# Side-chain swaps in a nanobody against an archaeal polyketide cyclase

The site on this archaeal polyketide cyclase posed a mixed chemical problem. Aromatic and aliphatic side chains lay among charged groups and polar loops, so a binder had to cover greasy surface without stranding hydrogen-bonding partners. All structures and binding effects described here were computed, not measured.

Target sequence: MVNVFNLTMIEKTFEIRARPEKIWSIIADRQGIPKLQPNILEVEVDPPGLASVGQKFTFTYRIWGREVKVFGEHVEVIPHRMLKSKQLPQGMFKGFEDTMKLEGFDHLTRVTTMG

Starting nanobody: QVQLVESGGGLVQAGGSLRLSCAVSGRIDDNNLLGWFRQAPGKEREFVATIVEFLNMTLYADSVKGRFTISRDTAKNMVFLQMNSLKIEDTALYYCAVQIVRNPFRDSPGDDADYWGQGTQVTVSS

Predicted structure:
């Protein structure tokens, strides 16, 4: 019954005062992320452009002063609504899928991350 | 607001094992960086191992890889360092460290911890 890929999911939710389209324009531009998040030194994507199904990515993080590369692929993309990605195994890390959802209501967008 | 208390240090023969514990009080459930560092007499503090919560990864210094294992018990708010095949050069004061990362898309973790414990001494004898 237990599936390693269906382990306990950690869900986090927060709200942003912006429309889902605006938030999407930022998060889907993966190569632009380092301009917004300085602990990410570089993002490489293939093919270039906004997040799309099958787009491969490499994030270079700074962790405790050390460079760490994280490799992955976008597996489901619903513009303005959802980005699902899988993170590939590295060392003792077994890999996993994560999901970011956007839900607009009133003047806010609820952002939910699951991983 | 976060307090870290290490335990489990002591005197051990080379080739032996120890398990260090770090009790964490306060909130650390927000994709934090959890790590162990050590400082031998006359040397600078050096990185040993870390859990990178928001990447679901662990990383180790080359000098301890394959011998040490970092782990976490989230229910008990504990971080552990299992140290096997200990060497005399592992003798040091071992520190637990935490960096708080509340939103990995907006927060930038620095190079240093937000919180440090007081340390626990590990002494490896021949």
């Amino acid at each position: 019954m237990v599936n390693v890929f269906n382990l306990t999911m950690i869900e986090k939710t927060f709200e942003i005062r912006a429309r889902p389209e605006k938030i999407w324009s930022i998060i889907a531009d993966r190569q632009g992320i380092p301009k917004l998040q300085p602990n990410i030194l570089e993002v490489e994507v293939d093919p270039p452009g906004l997040a799309s199904v099958g787009q491969k990515f490499t994030f270079t993080y700074r962790i405790w002063g050390r460079e760490v590369k994280v490799f992955g692929e976008h597996v489901e993309v619903i513009p303005h609504r959802m980005l699902k990605s899988k993170q590939l195994p590295q060392g003792m890390f077994k890999g996993f899928e994560d999901t970011m959802k956007l839900e607009g209501f009133d003047h806010l967008t609820r952002v939910t991350t699951m991983g | 607001q976060v307090q870290l208390v290490e335990s489990g240090g002591g005197l051990v023969q080379a080739g032996g094992s120890l398990r260090l514990s770090c009790a964490v009080s306060g909130r650390i459930d927000d994709n934090n960086l959890l790590g162990w560092f050590r400082q031998a007499p006359g040397k600078e503090r050096e990185f040993v191992a870390t859990i990178v919560e928001f990447l679901n990864m662990t990383l180790y210094a080359d000098s301890v890889k394959g011998r040490f294992t970092i782990s976490r018990d989230t229910a008990k708010n504990m971080v552990f360092l299992q140290m096997n095949s200990l060497k005399i050069e592992d003798t040091a004061l071992y520190y637990c460290a935490v960096q708080i990362v509340r939103n990995p898309f907006r927060d930038s973790p620095g190079d240093d911890a937000d919180y440090w414990g007081q340390g626990t001494q590990v002494t490896v004898s021949s």

Numbering runs sequentially along each chain, not by an antibody scheme. Every swap was in the nanobody, and each mutant was built on and compared with the baseline, the best design up to that point.

## 1. Leu55Arg

Leu55, in CDR2, rested against the target's Tyr61. The arginine mutant was a poorer predicted binder. It could not be docked with confidence, leaving no contacts to interpret, although a charge may have suited this aromatic neighbor less than leucine did.

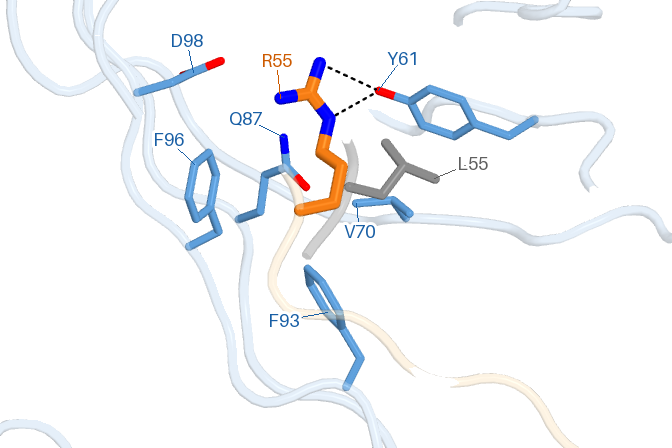
Leu55Arg near target Tyr61, Val70 and Gln87, with the old side chain gray, the new one orange and target residues blue. Throughout, dashed lines are the polar contacts of just the one model drawn; the text follows the consensus of the predictions, so the two can differ.

## 2. Leu33Val, Asn56Met and Ser108Asn

Leu33 (CDR1) touched target Ile63 and Trp64, Asn56 (CDR2) met Phe96, and Ser108 (CDR3) lay against Pro38 while hydrogen-bonding to the Asn39 backbone. Predicted binding was essentially unchanged, and the baseline stayed. Val33 lost Ile63, Met56 kept Phe96, and Asn108 dropped the hydrogen bond. New packing by the nanobody's Phe47 and Met57 may have offset the losses.

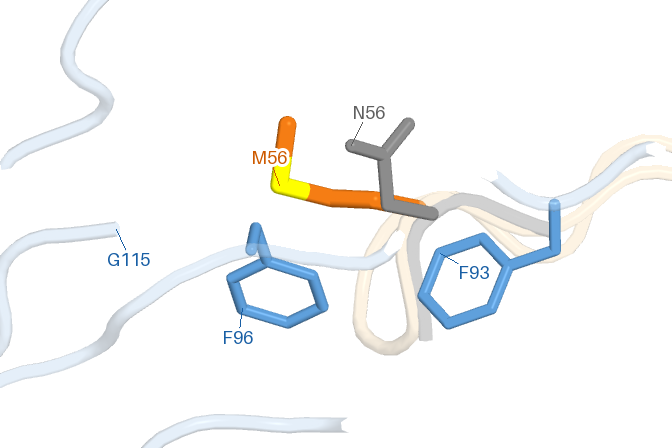
Asn56Met beside target Phe93, Phe96 and Gly115.

## 3. Asn56Arg, Asp111Gly and Ala113Pro

Asn56 contacted target Phe96, while Asp111 and Ala113 in CDR3 touched Gly65 and Trp64, respectively. Together, the swaps were predicted to stabilize the complex greatly, and all were carried forward.

Arg56 and Pro113 kept their predecessors' partners, and the Gly111 backbone hydrogen-bonded to target Trp64. In the framework, Phe47 gained contact with Trp64 and Asp62 formed a salt bridge to target Arg66, although Thr50 lost its hydrogen bond to Trp64. Glycine's flexibility and proline's rigidity may have fitted the loop around the tryptophan, but no swap could be credited individually.

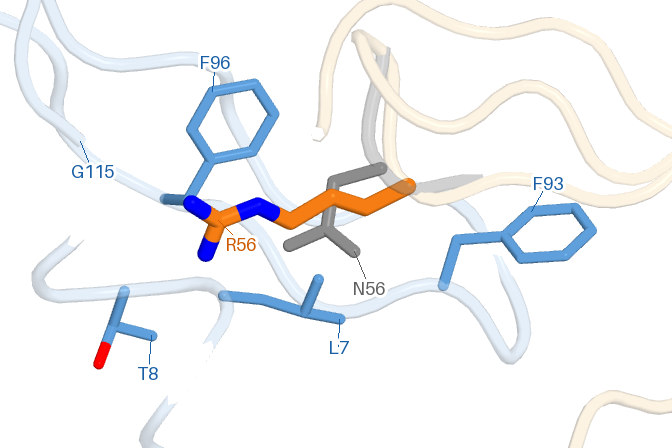
Asn56Arg near target Thr8, Phe93 and Phe96.

## 4. Arg106Leu

Arg106, in CDR3, had no consistent partner on the target. Replacing it was predicted to destabilize the complex. Leucine found no steady partner either, so the contacts did not explain the result.

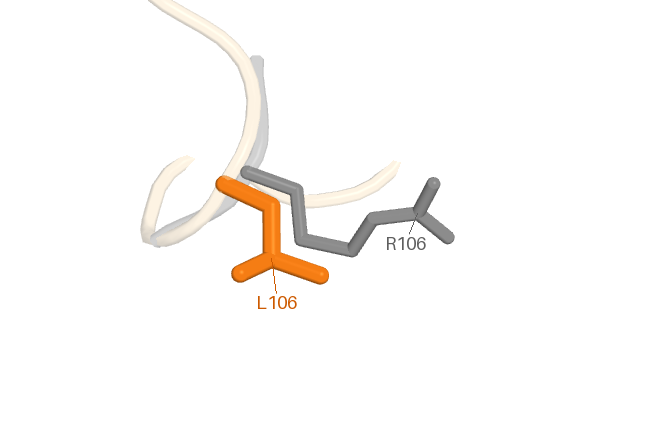
Arg106Leu, with no target residue close enough to draw.

## 5. Val101Pro, Arg106Leu and Gly110Thr

Within CDR3, Val101 and Arg106 lacked stable target contacts, and Gly110 only grazed target Asn39, Arg62, Ile63 and Trp64. This mutant was a poorer predicted binder. Pro101 stayed unengaged, Leu106 reached target Gln37 and Thr110 met Asn39. However, Ser108 and Gly111 lost hydrogen bonds to the target, suggesting a disturbed loop.

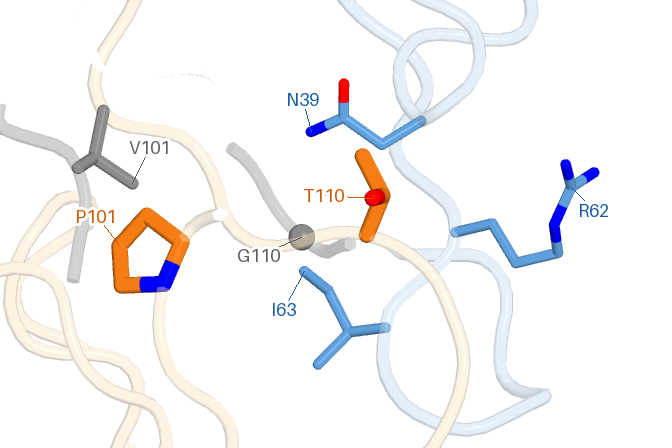
Gly110Thr and Val101Pro, with target Asn39, Arg62 and Ile63.

## 6. Ser108Phe

Ser108 hydrogen-bonded to target Asn39, including its backbone. Phenylalanine here was predicted to destabilize the complex. It lay against target Gln37 and Pro38 and bonded to Asn39 through its own backbone. A bulky ring without a hydroxyl probably suited this polar loop less well.

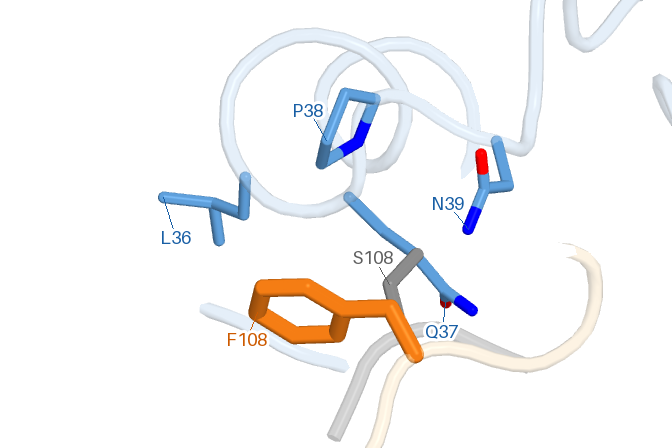
Ser108Phe beside target Gln37, Pro38 and Asn39.

## 7. Thr50Phe, Phe105Leu and Asp112Thr

Thr50 (CDR2) leaned on target Trp64, Phe105 (CDR3) contacted Ile16 and Ile27, and Asp112 (CDR3) brushed Trp64. The combination was a much poorer predicted binder. Phe50 added target Ile63, Leu105 traded Ile16 for Phe14 and Met100, and Thr112 remained peripheral. The framework lost both its Phe47 contact and its Asp62 salt bridge, possibly because the larger residue 50 crowded the area around target Trp64.

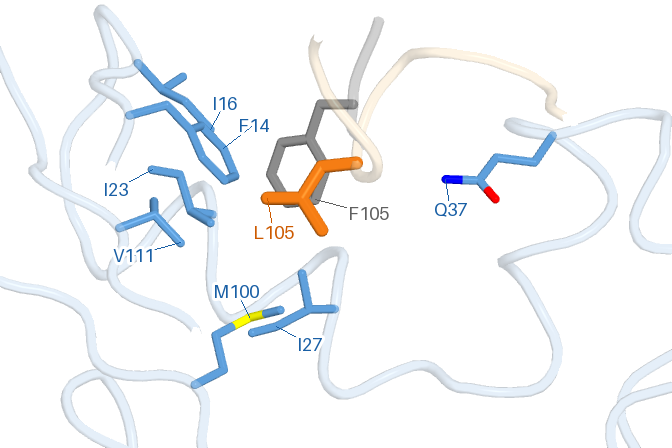
Phe105Leu among target Phe14, Ile16, Ile27 and Met100.

## 8. Thr50Ser, Leu55Arg and Gly110Ile

Thr50 touched target Trp64, and Gly110 skimmed Asn39 and Arg62 through Trp64. Leu55 sat against target Tyr61 and Val70, its backbone hydrogen-bonded to Gln87. These swaps were predicted to destabilize the complex severely. Ser50 kept Trp64, while Arg55 bonded to Tyr61 and Gln87 but left Val70. Ile110 met Asn39 as neighboring Ser108 and Gly111 lost hydrogen bonds. Lost nonpolar packing and loop crowding may both have contributed.

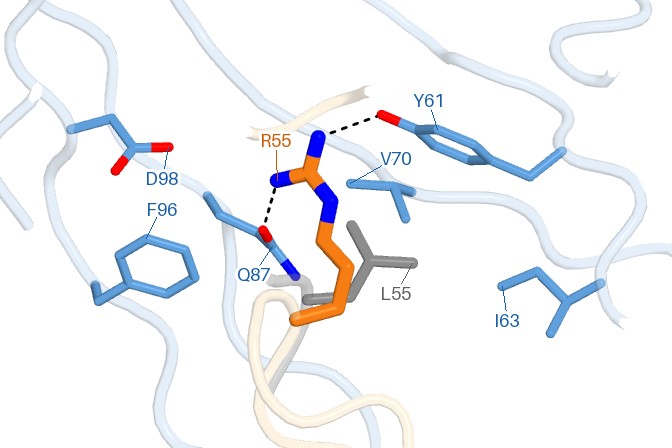
Leu55Arg near target Tyr61, Val70 and Gln87.

## 9. Leu55Ile

The baseline's Leu55 contacted target Tyr61, Val70 and, through its backbone, Gln87. Its isomer gave a much poorer predicted binder. Ile55 preserved the nonpolar contacts but lost the Gln87 hydrogen bond. Branching closer to the main chain may have displaced the backbone, implying that shape mattered as well as hydrophobicity.

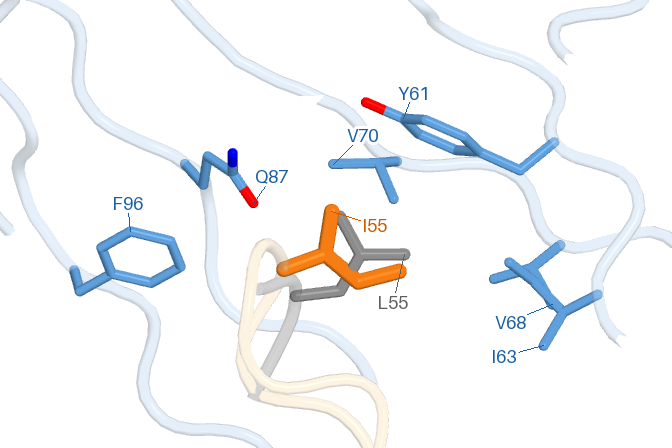
Leu55Ile among target Tyr61, Val70 and Gln87.

## 10. Arg56Asn, Phe105Leu and Asp112Glu

Arg56 lay on target Phe96, Phe105 met Ile16 and Ile27, and Asp112 had only slight contact with Trp64. The changes were predicted to destabilize the complex greatly. The nanobody shifted: Asn56 and Glu112 had no steady partners, Leu105 moved to target Phe57 and Phe59, and Leu55 left Tyr61 and Gln87. Shrinking side chains in CDR2 and CDR3 together may have loosened the pose.

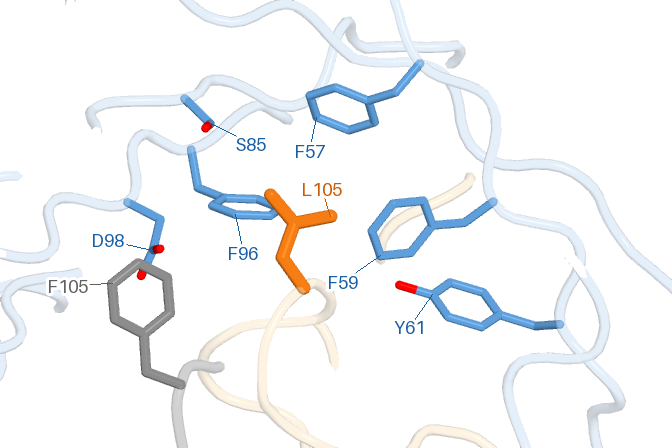
Phe105Leu near target Phe57 and Phe59, with the old binder laid onto the new pose.

## 11. Pro109Val

Pro109, in CDR3, made glancing contact with target Gln37 and Asn39. The valine mutant was a better predicted binder and became the baseline. Val109 rested on Gln37 and formed backbone hydrogen bonds to both residues. The nanobody's Asp107 also bonded to Gln37, though Ser108 released the Asn39 backbone. Removing proline freed a backbone NH and relaxed the chain, which likely helped it pair with this polar loop.

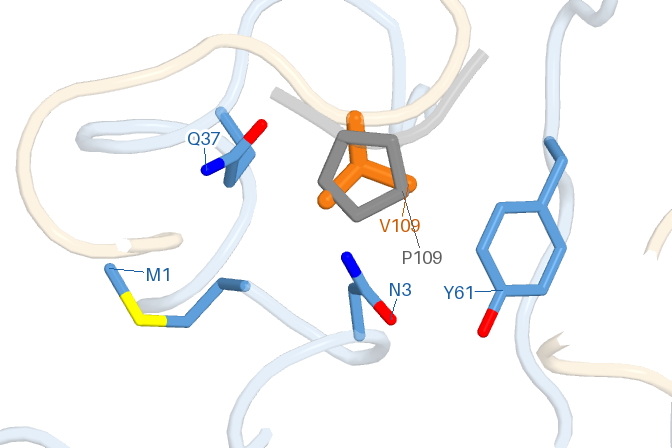
Pro109Val near target Met1, Asn3, Gln37 and Tyr61.

## 12. Phe105Leu

Phe105 now nestled among the target's strand residues Phe14 and Ile16 and helical Ile23 and Ile27. Leucine alone was predicted to destabilize the complex. It retained only Phe14, and Val109 lost its hold on target Gln37. The smaller side chain apparently could not span this hydrophobic pocket.

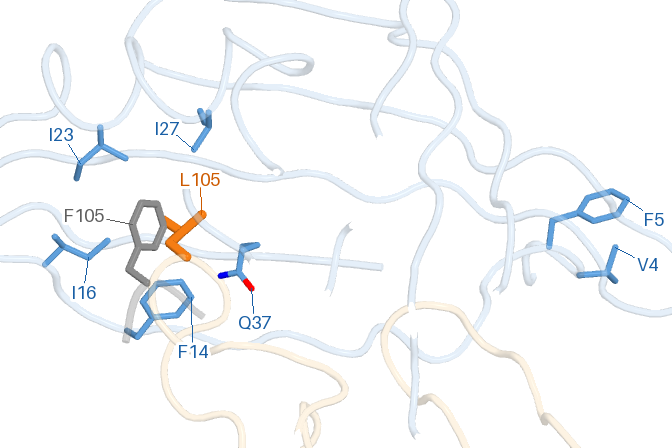
Phe105Leu among target Phe14, Ile16, Ile23 and Ile27.

## 13. Arg106Leu

In the updated baseline, Arg106 still lacked a regular target partner. Here the swap produced a much poorer predicted binder. Leu106 just brushed target Gln37, while Phe105 lost target Ile23 and Leu55 lost its bond to Gln87. Arginine may have supported the loop indirectly, but its own contacts offered no explanation.

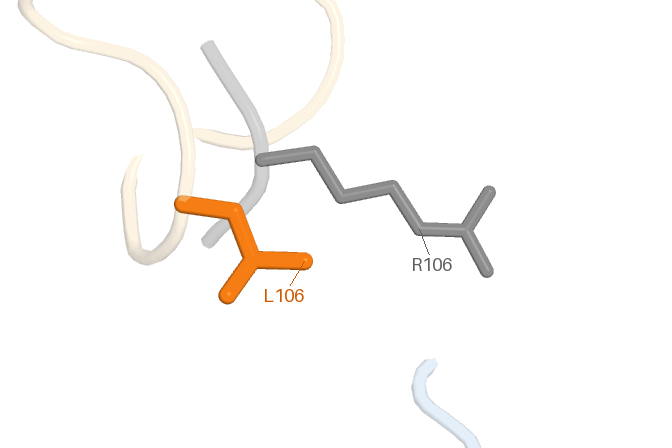
Arg106Leu, with no target residue within drawing range.

## 14. Leu33Val, Phe105Leu and Gly110Thr

Leu33 touched target Ile63 and Trp64, Phe105 occupied its pocket, and Gly110 passed lightly by target Asn39 and Arg62 through Trp64. The trio was predicted to destabilize the complex sharply. The pose moved, Val33 kept only Trp64, Leu105 disengaged and Thr110 merely grazed Asn39. The Asp62 salt bridge also broke. Weaker anchoring of CDR3 was a plausible cause.

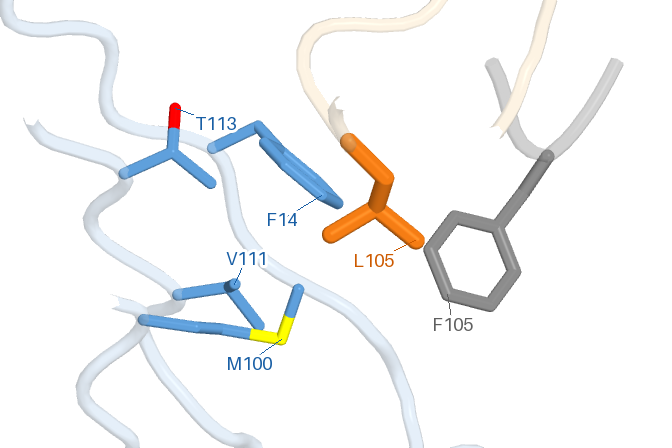
Phe105Leu near target Phe14 and Met100, with the old binder laid onto the new pose.

## 15. Gly110Thr

Gly110 had only faint contacts with target Asn39 and Arg62 through Trp64. With threonine as the sole swap, the nanobody was a much poorer predicted binder. Thr110 met target Pro38, but Asn103 left target Phe14 and Pro104 lost its backbone bond to Gln37. Glycine probably allowed a loop shape that branched residues could not accommodate.

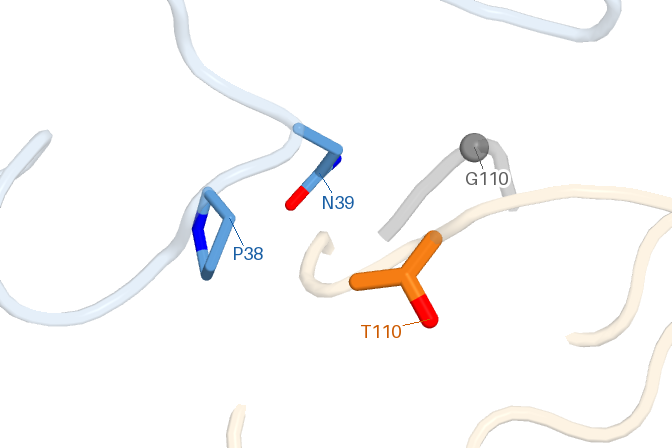
Gly110Thr beside target Pro38 and Asn39, with the old binder laid onto the new pose.

## The resulting design

Mutant 11 was the best overall, carrying Asn56Arg, Pro109Val, Asp111Gly and Ala113Pro. It was a much better predicted binder than the starting nanobody, with a confidently modelled interface.

Final sequence: QVQLVESGGGLVQAGGSLRLSCAVSGRIDDNNLLGWFRQAPGKEREFVATIVEFLRMTLYADSVKGRFTISRDTAKNMVFLQMNSLKIEDTALYYCAVQIVRNPFRDSVGGDPDYWGQGTQVTVSS

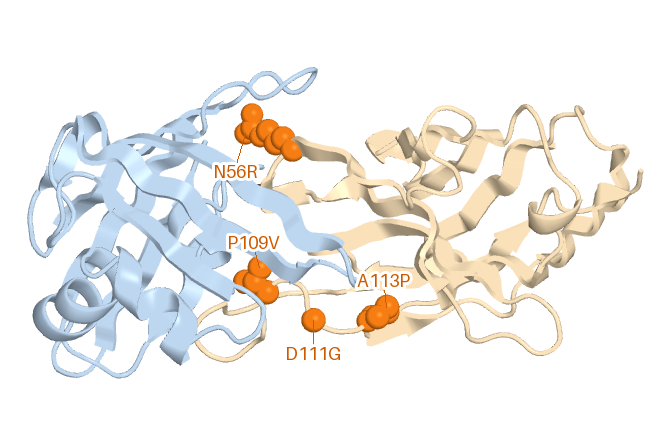
The final complex, with the target pale blue, the nanobody pale orange and side chains differing from the start as orange spheres.

## What the predictions favored

The predictions favored shape-matched nonpolar packing joined to backbone hydrogen bonds. The nanobody needed an aromatic Phe105 in the pocket of target Phe14, Ile16, Ile23 and Ile27, and leucine at 55 against target Tyr61 and Val70. Its Leu33, Phe37, Phe47, Thr50 and Pro113 surrounded target Trp64, and Asp62 paired with target Arg66. Arg56, Gly111 and Pro113 were supported only as a set.

Along the target's Gln37 to Asn39 loop, the models preferred a small polar residue at binder position 108, valine over proline at 109, and glycine at 110. They disfavored leucine at 105, arginine or isoleucine at 55, an aromatic ring at 108 and branched side chains at 110. Sparse contact did not make a residue expendable, since replacing either Arg106 or Gly110 weakened predicted binding.